The target is ribosome-binding factor A from Anaeromyxobacter.

Target sequence: MSTHSRPARVAEEFRHGLADVIARGLKDPRVTGFITVTGAKMSPDLKEVTAYVSIHAEDAERERTLEGLKAASTFLQREVARSLRLRHTPHLRFVYDESVARGDRIERLLKEAREKDSHGES

Starting antibody Fv, numbered sequentially along each chain: VH: QVQLVQSGAEVKKPGASVKVSCKASGYISDDSAAHWVRQAPGQGLEWMGYIVPSTDLIKYHQNFKDRVTMTRDTSISTAYMELSRLRSDDTAVYYCARTMDDDPQNLSFAYWGQGTTVTVSS VL: DIVMSQSPSSLSASVGDRVTITCKSSQSLLYRLINEYALAWYQQKPGKSPKLLIYWASYRESGVPDRFSGSGSGTDFTLTISSLQPEDFATYYCQQYDSGFTFGQGTKLEIK

Predicted starting complex, target first:
């Protein structure tokens, strides 16, 4: 039975708890985009956590939502740490996860290639 | 500290418009929403809407959406509320209010302007 | 809109009295992100703008005397003044900020 390191296990619990809290809705009016928490990384001493997020929205709404999410970090770190009963509240920072946007771009490219193949066949 | 200073009292005829200003002094983030609340003589408080100065994000209460316009000029830390097609029952004190900028989930009104009396009479 | 109902509409009391003002909402004000209730209390003296007293149902704003306390949960909230002072005679408003922004109709606290 493989044992994950404590930081890795706590990071996954933090990611899940953070996703649940965010899903309930932030009150900051800047936060209107759909947020997915795609991952988390925890420092070895459990004092720092990086949360990776993607936001499904147009550019202006996405930037506004990301700023509102960052402004909520003090509340979010406290609420998630409380629910997980962590001895110390880790300092939460957000990093935007481009991988969802990259996946969408790949899907568009595949669609365009299929449409070109379809036109060439017809 | 933070002070909200509003423009002076106005006397208007029915059918006219009024534009009330609210200038913030001291430190308050343009990410904090600027709210407008009115109070008719001897009556309670009625929320009209908000604008977030940094993003021009706007929300109007349904009762005012057809007649109210909220704007801002961030270069002079000033929010504006314009109410058109005035009626005698728009006679009220109009307040601007701001939320705390260090707790974006706390939408209570921590700062209030002194109020602007608008009298609509024929 | 969430409807906010205050009672009583007016109240007469003497300096030193303990008073309680109630506020009921048409739906729960629970903000699940932080497990707090999105309710504020304001004091307004004649000719003055409102002043924030309590936020999140029970947290006193900076500079508010500790004789003011807020409590409640779900849809039922109270503001308590434990020992009235002369400067406490005012109108008090509750306000929800869970969905939109709605004020109660006010409670006028008068000297007896």
């Amino acid at each position: 039975m493989s044992t994950h390191s404590r930081p890795a296990r706590v990071a996954e619990e933090f990611r899940h708890g953070l996703a649940d809290v965010i899903a309930r809705g932030l009150k900051d009016p800047r936060v209107t985009g759909f947020i997915t928490v795609t991952g988390a990384k925890m420092s070895p001493d459990l004092k720092e956590v990086t949360a990776y997020v993607s936001i499904h929205a147009e550019d202006a709404e996405r930037e506004r939502t990301l700023e509102g999410l960052k402004a909520a970090s003090t509340f979010l770190q406290r609420e998630v740490a409380r629910s997980l009963r962590l001895r110390h509240t880790p300092h939460l920072r957000f990093v935007y996860d481009e991988s969802v946007a990259r996946g969408d771009r790949i899907e568009r490219l595949l669609k365009e290639a299929r449409e070109k193949d379809s036109h060439g066949e017809s | 500290q933070v002070q909200l200073v509003q423009s002076g009292a106005e006397v208007k005829k029915p059918g006219a418009s009024v534009k009330v200003s609210c200038k913030a002094s001291g430190y308050i983030s343009d990410d904090s929403a600027a709210h407008w609340v009115r109070q008719a003589p001897g009556q309670g408080l009625e929320w009209m809407g908000y604008i977030v100065p940094s993003t021009d994000l706007i929300k109007y209460h349904q009762n005012f959406k057809d007649r109210v316009t909220m704007t801002r000029d961030t270069s002079i830390s000033t929010a504006y509320m314009e109410l058109s097609r005035l009626r005698s029952d728009d006679t009220a004190v109009y307040y601007c209010a701001r939320t705390m900028d260090d707790d974006p989930q706390n939408l209570s009104f921590a700062y209030w302007g002194q109020g602007t009396t608008v009298t609509v009479s024929s | 809109d969430i409807v906010m109902s205050q009672s009583p509409s007016s109240l007469s009391a003497s300096v030193g009295d303990r008073v309680t003002i109630t506020c009921k909402s048409s739906q729960s004000l629970l903000y699940r992100l932080i497990n707090e209730y999105a309710l504020a209390w304001y004091q307004q003296k004649p000719g003055k703008s409102p002043k924030l007293l309590i936020y999140w149902a029970s947290y006193r704003e900076s500079g508010v005397p500790d004789r003011f306390s807020g409590s409640g949960s779900g849809t039922d909230f109270t503001l308590t003044i434990s020992s009235l002072q002369p400067e406490d005679f005012a109108t008090y408003y509750c306000q929800q900020y869970d969905s939109g922004f709605t004020f109660g109709q006010g409670t006028k606290l008068e000297i007896k």

Every structure and binding outcome here is a computed prediction, and none has been measured.

Does mutating light-chain leucine 33 to isoleucine improve the fit with the target? Yes, predicted binding improves greatly, and the mutation is kept. In CDR-L1, the leucine touches the target's Val21, Leu26 and Leu76. Isoleucine keeps Val21 and trades the others for Arg24, Phe75 and Glu79, so branching nearer the backbone may suit this helical surface better.

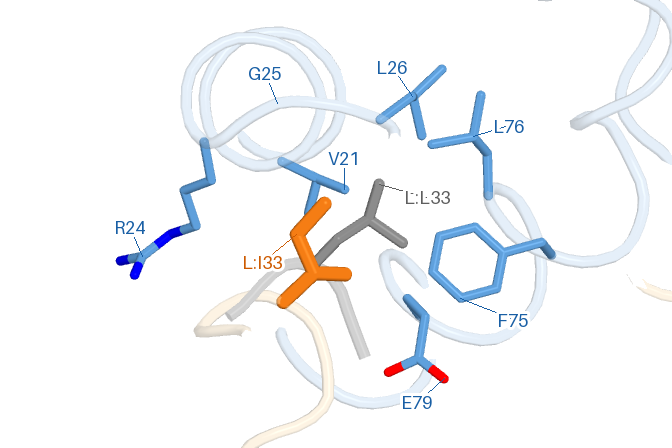
Light-chain leucine 33 (gray) to isoleucine (orange), with target residues including Val21, Arg24, Phe75 and Glu79 in blue. These views use one predicted model apiece and draw its polar contacts as dashes; the description keeps to bonds found in a majority of the models.

Is heavy-chain glutamine 105 to methionine a neutral change? No, it is predicted to be very detrimental and is dropped. This CDR-H3 glutamine rests against the target's Leu26 and Phe75 and hydrogen-bonds to the backbone of Lys27 and Asp28. With methionine, the complex cannot be modelled reliably, perhaps because those bonds need the polar amide.

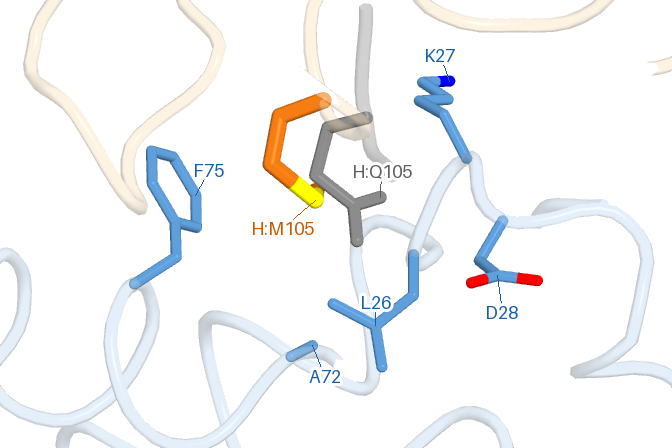
Heavy-chain glutamine 105 to methionine, with target Leu26, Lys27, Asp28 and Phe75.

Is heavy-chain proline 104 to tyrosine an upgrade? Yes, it is a predicted upgrade and is carried forward. Proline contacts only the target's Asp28. Tyrosine keeps that contact, reaches Ala71 and forms a backbone-to-backbone hydrogen bond with Asp28. Both the larger side chain and a less constrained CDR-H3 backbone may help.

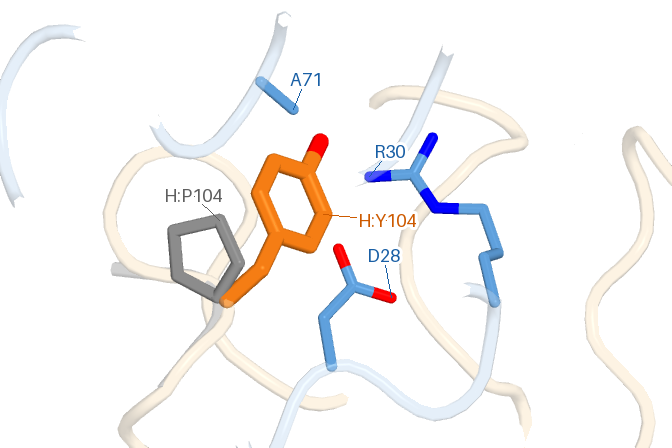
Heavy-chain proline 104 to tyrosine, with target Asp28, Arg30 and Ala71.

How would binding shift on mutating light-chain tyrosine 31 to methionine? It is predicted to weaken sharply, so tyrosine stays. It lies against the target's Lys27 and Phe75 and hydrogen-bonds to the backbone of Gly25. The methionine variant finds no convincing placement, suggesting that a flexible hydrophobic chain cannot replace the flat ring.

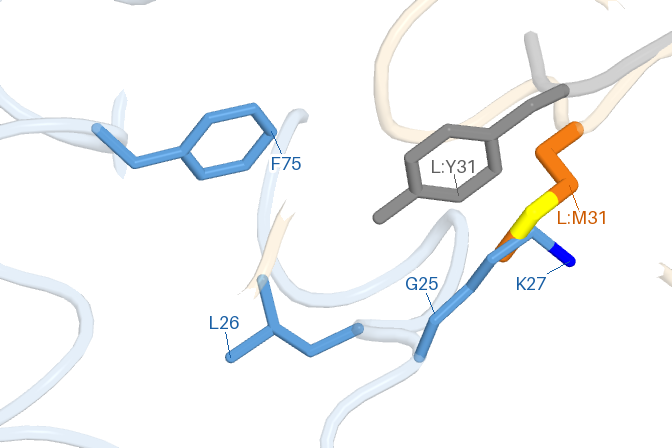
Light-chain tyrosine 31 to methionine, overlaid on the earlier pose, with target Gly25, Lys27 and Phe75.

Is the light-chain aspartate 98 to lysine variant better than, worse than or the same as the best design so far? It is predicted to be far worse and is set aside. This CDR-L3 aspartate holds the target's Lys27 through a salt bridge and a backbone hydrogen bond. Lysine would bring two positive charges together, which may explain why no dependable complex emerges.

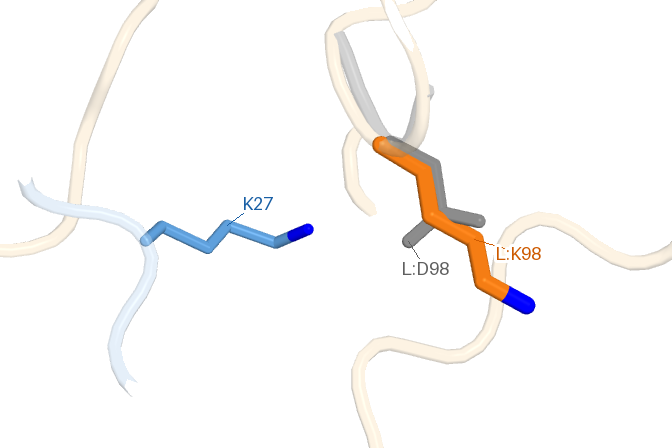
Light-chain aspartate 98 to lysine, overlaid on the earlier pose, with target Lys27.

Could light-chain isoleucine 34 to threonine boost affinity? Yes, predicted binding rises, and the mutation is kept. Isoleucine touches the target's Phe75 and Glu79, while the smaller, more polar threonine touches only Phe75. Light-chain Ile33 gains contact with target Leu26, but heavy-chain Gln105 and light-chain Tyr31 lose their hydrogen bonds to the target backbone at Asp28 and Gly25, respectively. These mixed changes do not clearly explain the gain.

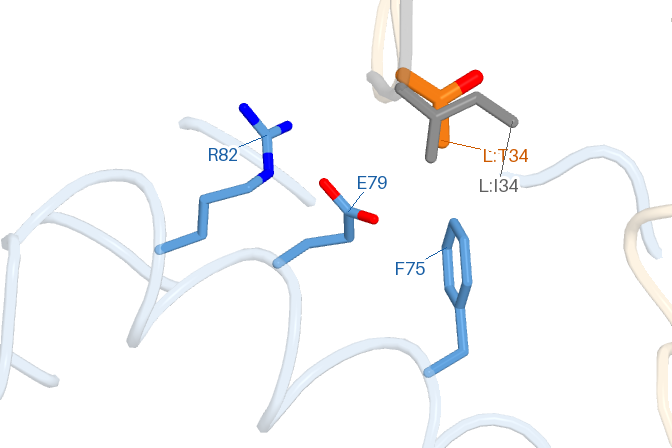
Light-chain isoleucine 34 to threonine, with target Phe75, Glu79 and Arg82.

Does heavy-chain tyrosine 50 to arginine improve complementarity? No, predicted binding is about unchanged, so tyrosine remains. Its ring, in CDR-H2, sits against the target's Pro29, which arginine only grazes. Shifts elsewhere may compensate: heavy-chain Val52 moves from target Arg30 to Pro29, and both hydrogen bonds lost in the previous trial return.

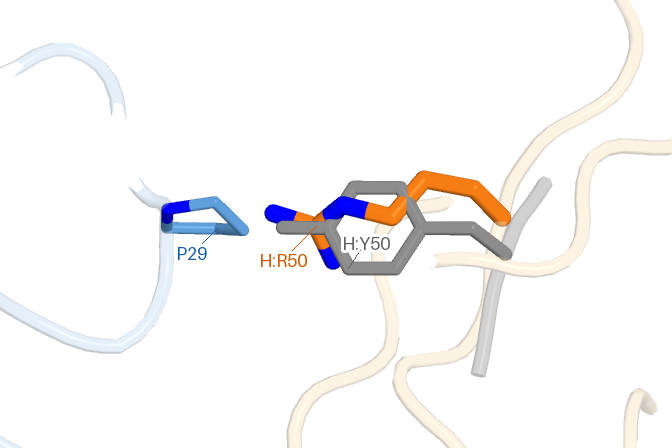
Heavy-chain tyrosine 50 to arginine, with target Pro29.

Is heavy-chain leucine 57 to tryptophan neutral as far as binding goes? No, it is predicted to be detrimental and is not kept. This CDR-H2 leucine contacts the target's Pro29, Arg30 and Arg64. Tryptophan retains Arg64 and hydrogen-bonds to the Pro29 backbone but no longer nestles against Pro29 or Arg30, possibly because its ring is too bulky.

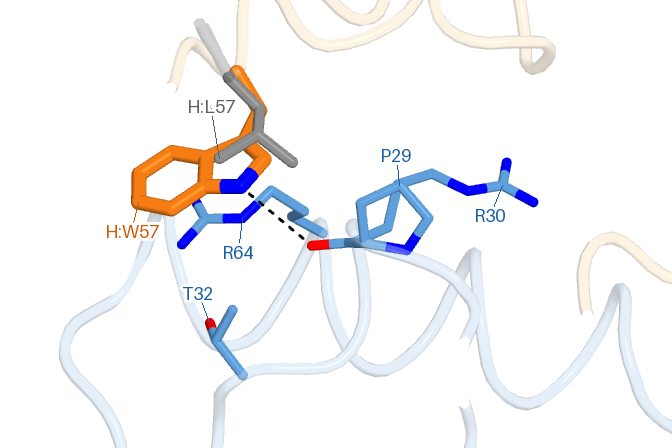
Heavy-chain leucine 57 to tryptophan, with target Pro29, Arg30 and Arg64.

Is heavy-chain leucine 57 to glutamine an upgrade? No, the prediction is more of a sidegrade, and leucine stays. Glutamine still lies against the target's Arg30 and Arg64, and it replaces packing on Pro29 with hydrogen bonds to that residue's backbone and to Arg64. These polar contacts seem roughly to offset the lost hydrophobic one.

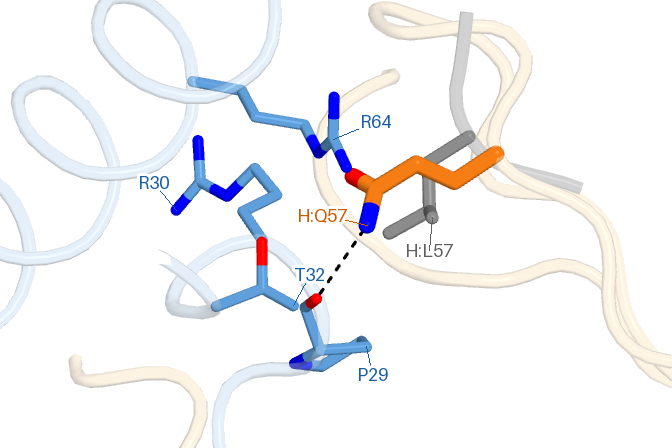
Heavy-chain leucine 57 to glutamine, with target Pro29, Arg30 and Arg64.

How would binding shift with light-chain tyrosine 31 mutated to aspartate? It is expected to weaken greatly, so the mutation is dropped. Tyrosine spans the target's Lys27 and Phe75. Aspartate forms a salt bridge with Lys27 but loses Phe75, and light-chain Trp56 also loses contact with that lysine. An added charge pair apparently cannot make up for the aromatic packing.

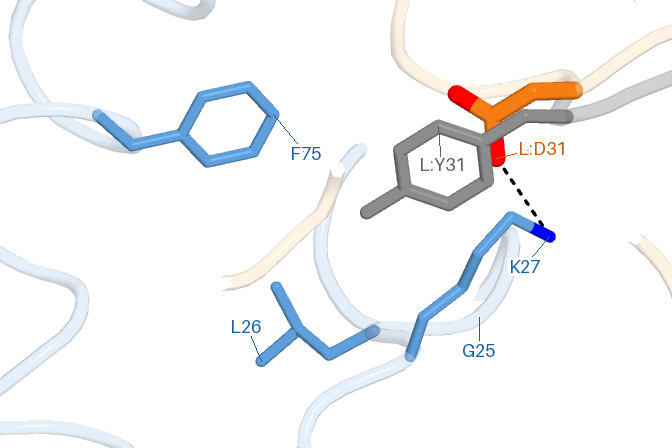
Light-chain tyrosine 31 to aspartate, with target Lys27 and Phe75.

Does heavy-chain aspartate 31 to serine leave binding better, worse or the same? It is about the same by prediction, and the best design so far stands. This CDR-H1 aspartate leans on the target's Arg30 and forms a salt bridge with it. Serine makes a hydrogen bond to the same arginine, which appears to be enough.

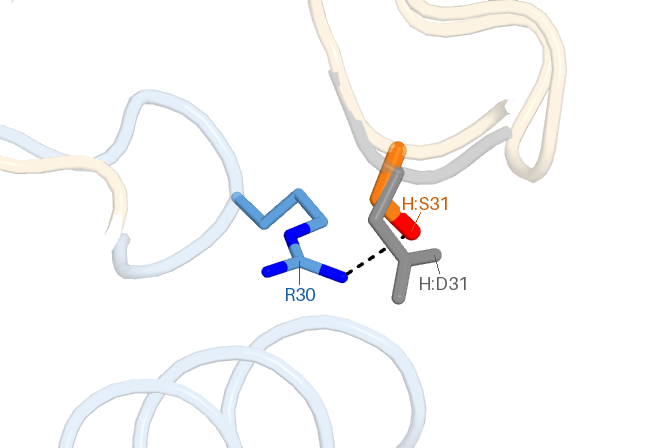
Heavy-chain aspartate 31 to serine, with target Arg30.

Could heavy-chain threonine 55 to tyrosine boost affinity? No, modelled binding stays about level, and threonine is retained. It touches the target's Arg64, while tyrosine also reaches Arg30. Light-chain Arg32 gains contact with target Arg24, but heavy-chain Val52 loses target Arg30, so the ring may mostly redistribute contacts within CDR-H2.

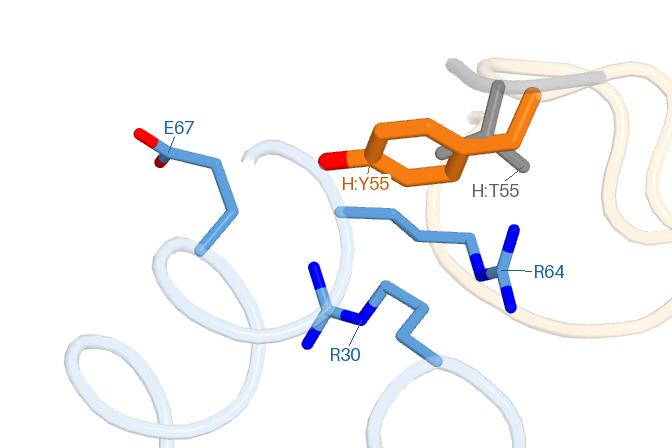
Heavy-chain threonine 55 to tyrosine, with target Arg30, Arg64 and Glu67.

Does light-chain aspartate 98 to tyrosine improve the match at the interface? No, predicted binding worsens greatly, and aspartate stays. Tyrosine cannot reproduce the salt bridge to the target's Lys27, and the variant's position on the target is uncertain. Since both lysine and uncharged tyrosine fare badly here, the small acidic side chain itself probably matters.

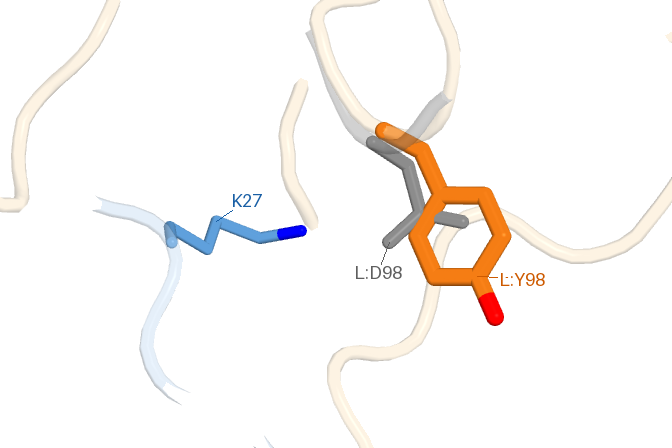
Light-chain aspartate 98 to tyrosine, overlaid on the earlier pose, with target Lys27.

Is light-chain tyrosine 31 to glutamine a neutral change? No, it is predicted to be highly detrimental and is discarded. Without the ring that contacts the target's Lys27 and Phe75, no trustworthy bound arrangement appears. Hydrophobic, acidic and neutral polar replacements all fall far short, which points to a need for tyrosine's aromatic shape.

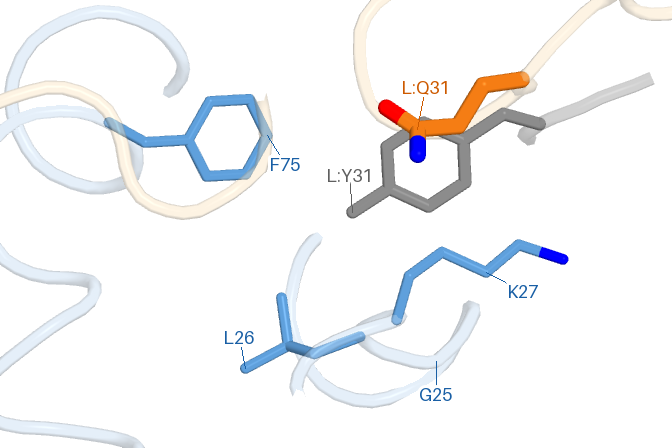
Light-chain tyrosine 31 to glutamine, with target Gly25, Lys27 and Phe75.

The best design overall combines light-chain leucine 33 to isoleucine, heavy-chain proline 104 to tyrosine and light-chain isoleucine 34 to threonine. Its interface is modelled with confidence, and it is predicted to bind far better than the starting design.

Its sequence: VH: QVQLVQSGAEVKKPGASVKVSCKASGYISDDSAAHWVRQAPGQGLEWMGYIVPSTDLIKYHQNFKDRVTMTRDTSISTAYMELSRLRSDDTAVYYCARTMDDDYQNLSFAYWGQGTTVTVSS VL: DIVMSQSPSSLSASVGDRVTITCKSSQSLLYRITNEYALAWYQQKPGKSPKLLIYWASYRESGVPDRFSGSGSGTDFTLTISSLQPEDFATYYCQQYDSGFTFGQGTKLEIK

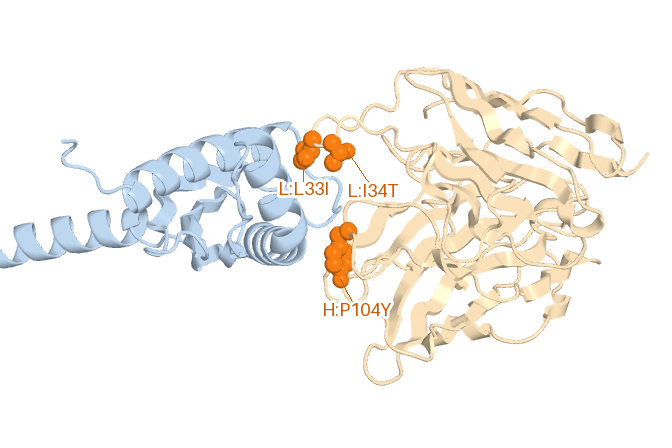
The whole final complex, with the target pale blue, the binder pale orange and the mutated side chains as orange spheres.

The predictions favor a binder that grips the target's loop around Lys27 together with the helical Phe75. Three positions appear to carry this interface: an acidic light-chain Asp98 paired with the lysine, an aromatic light-chain Tyr31 spanning both residues, and heavy-chain Gln105, with an amide suited to bonding with the loop backbone. Around them, the preferred side chains are a beta-branched hydrophobic isoleucine at light-chain 33, a small threonine at light-chain 34 and tyrosine over proline at heavy-chain 104.

Heavy-chain positions 31, 50, 55 and 57, which face the target's Pro29, Arg30 and Arg64, are more tolerant, though no mutation tried there improves predicted binding. The changes to avoid are bulky tryptophan at heavy-chain 57 and any that remove the negative charge at light-chain 98, the ring at light-chain 31 or the amide at heavy-chain 105.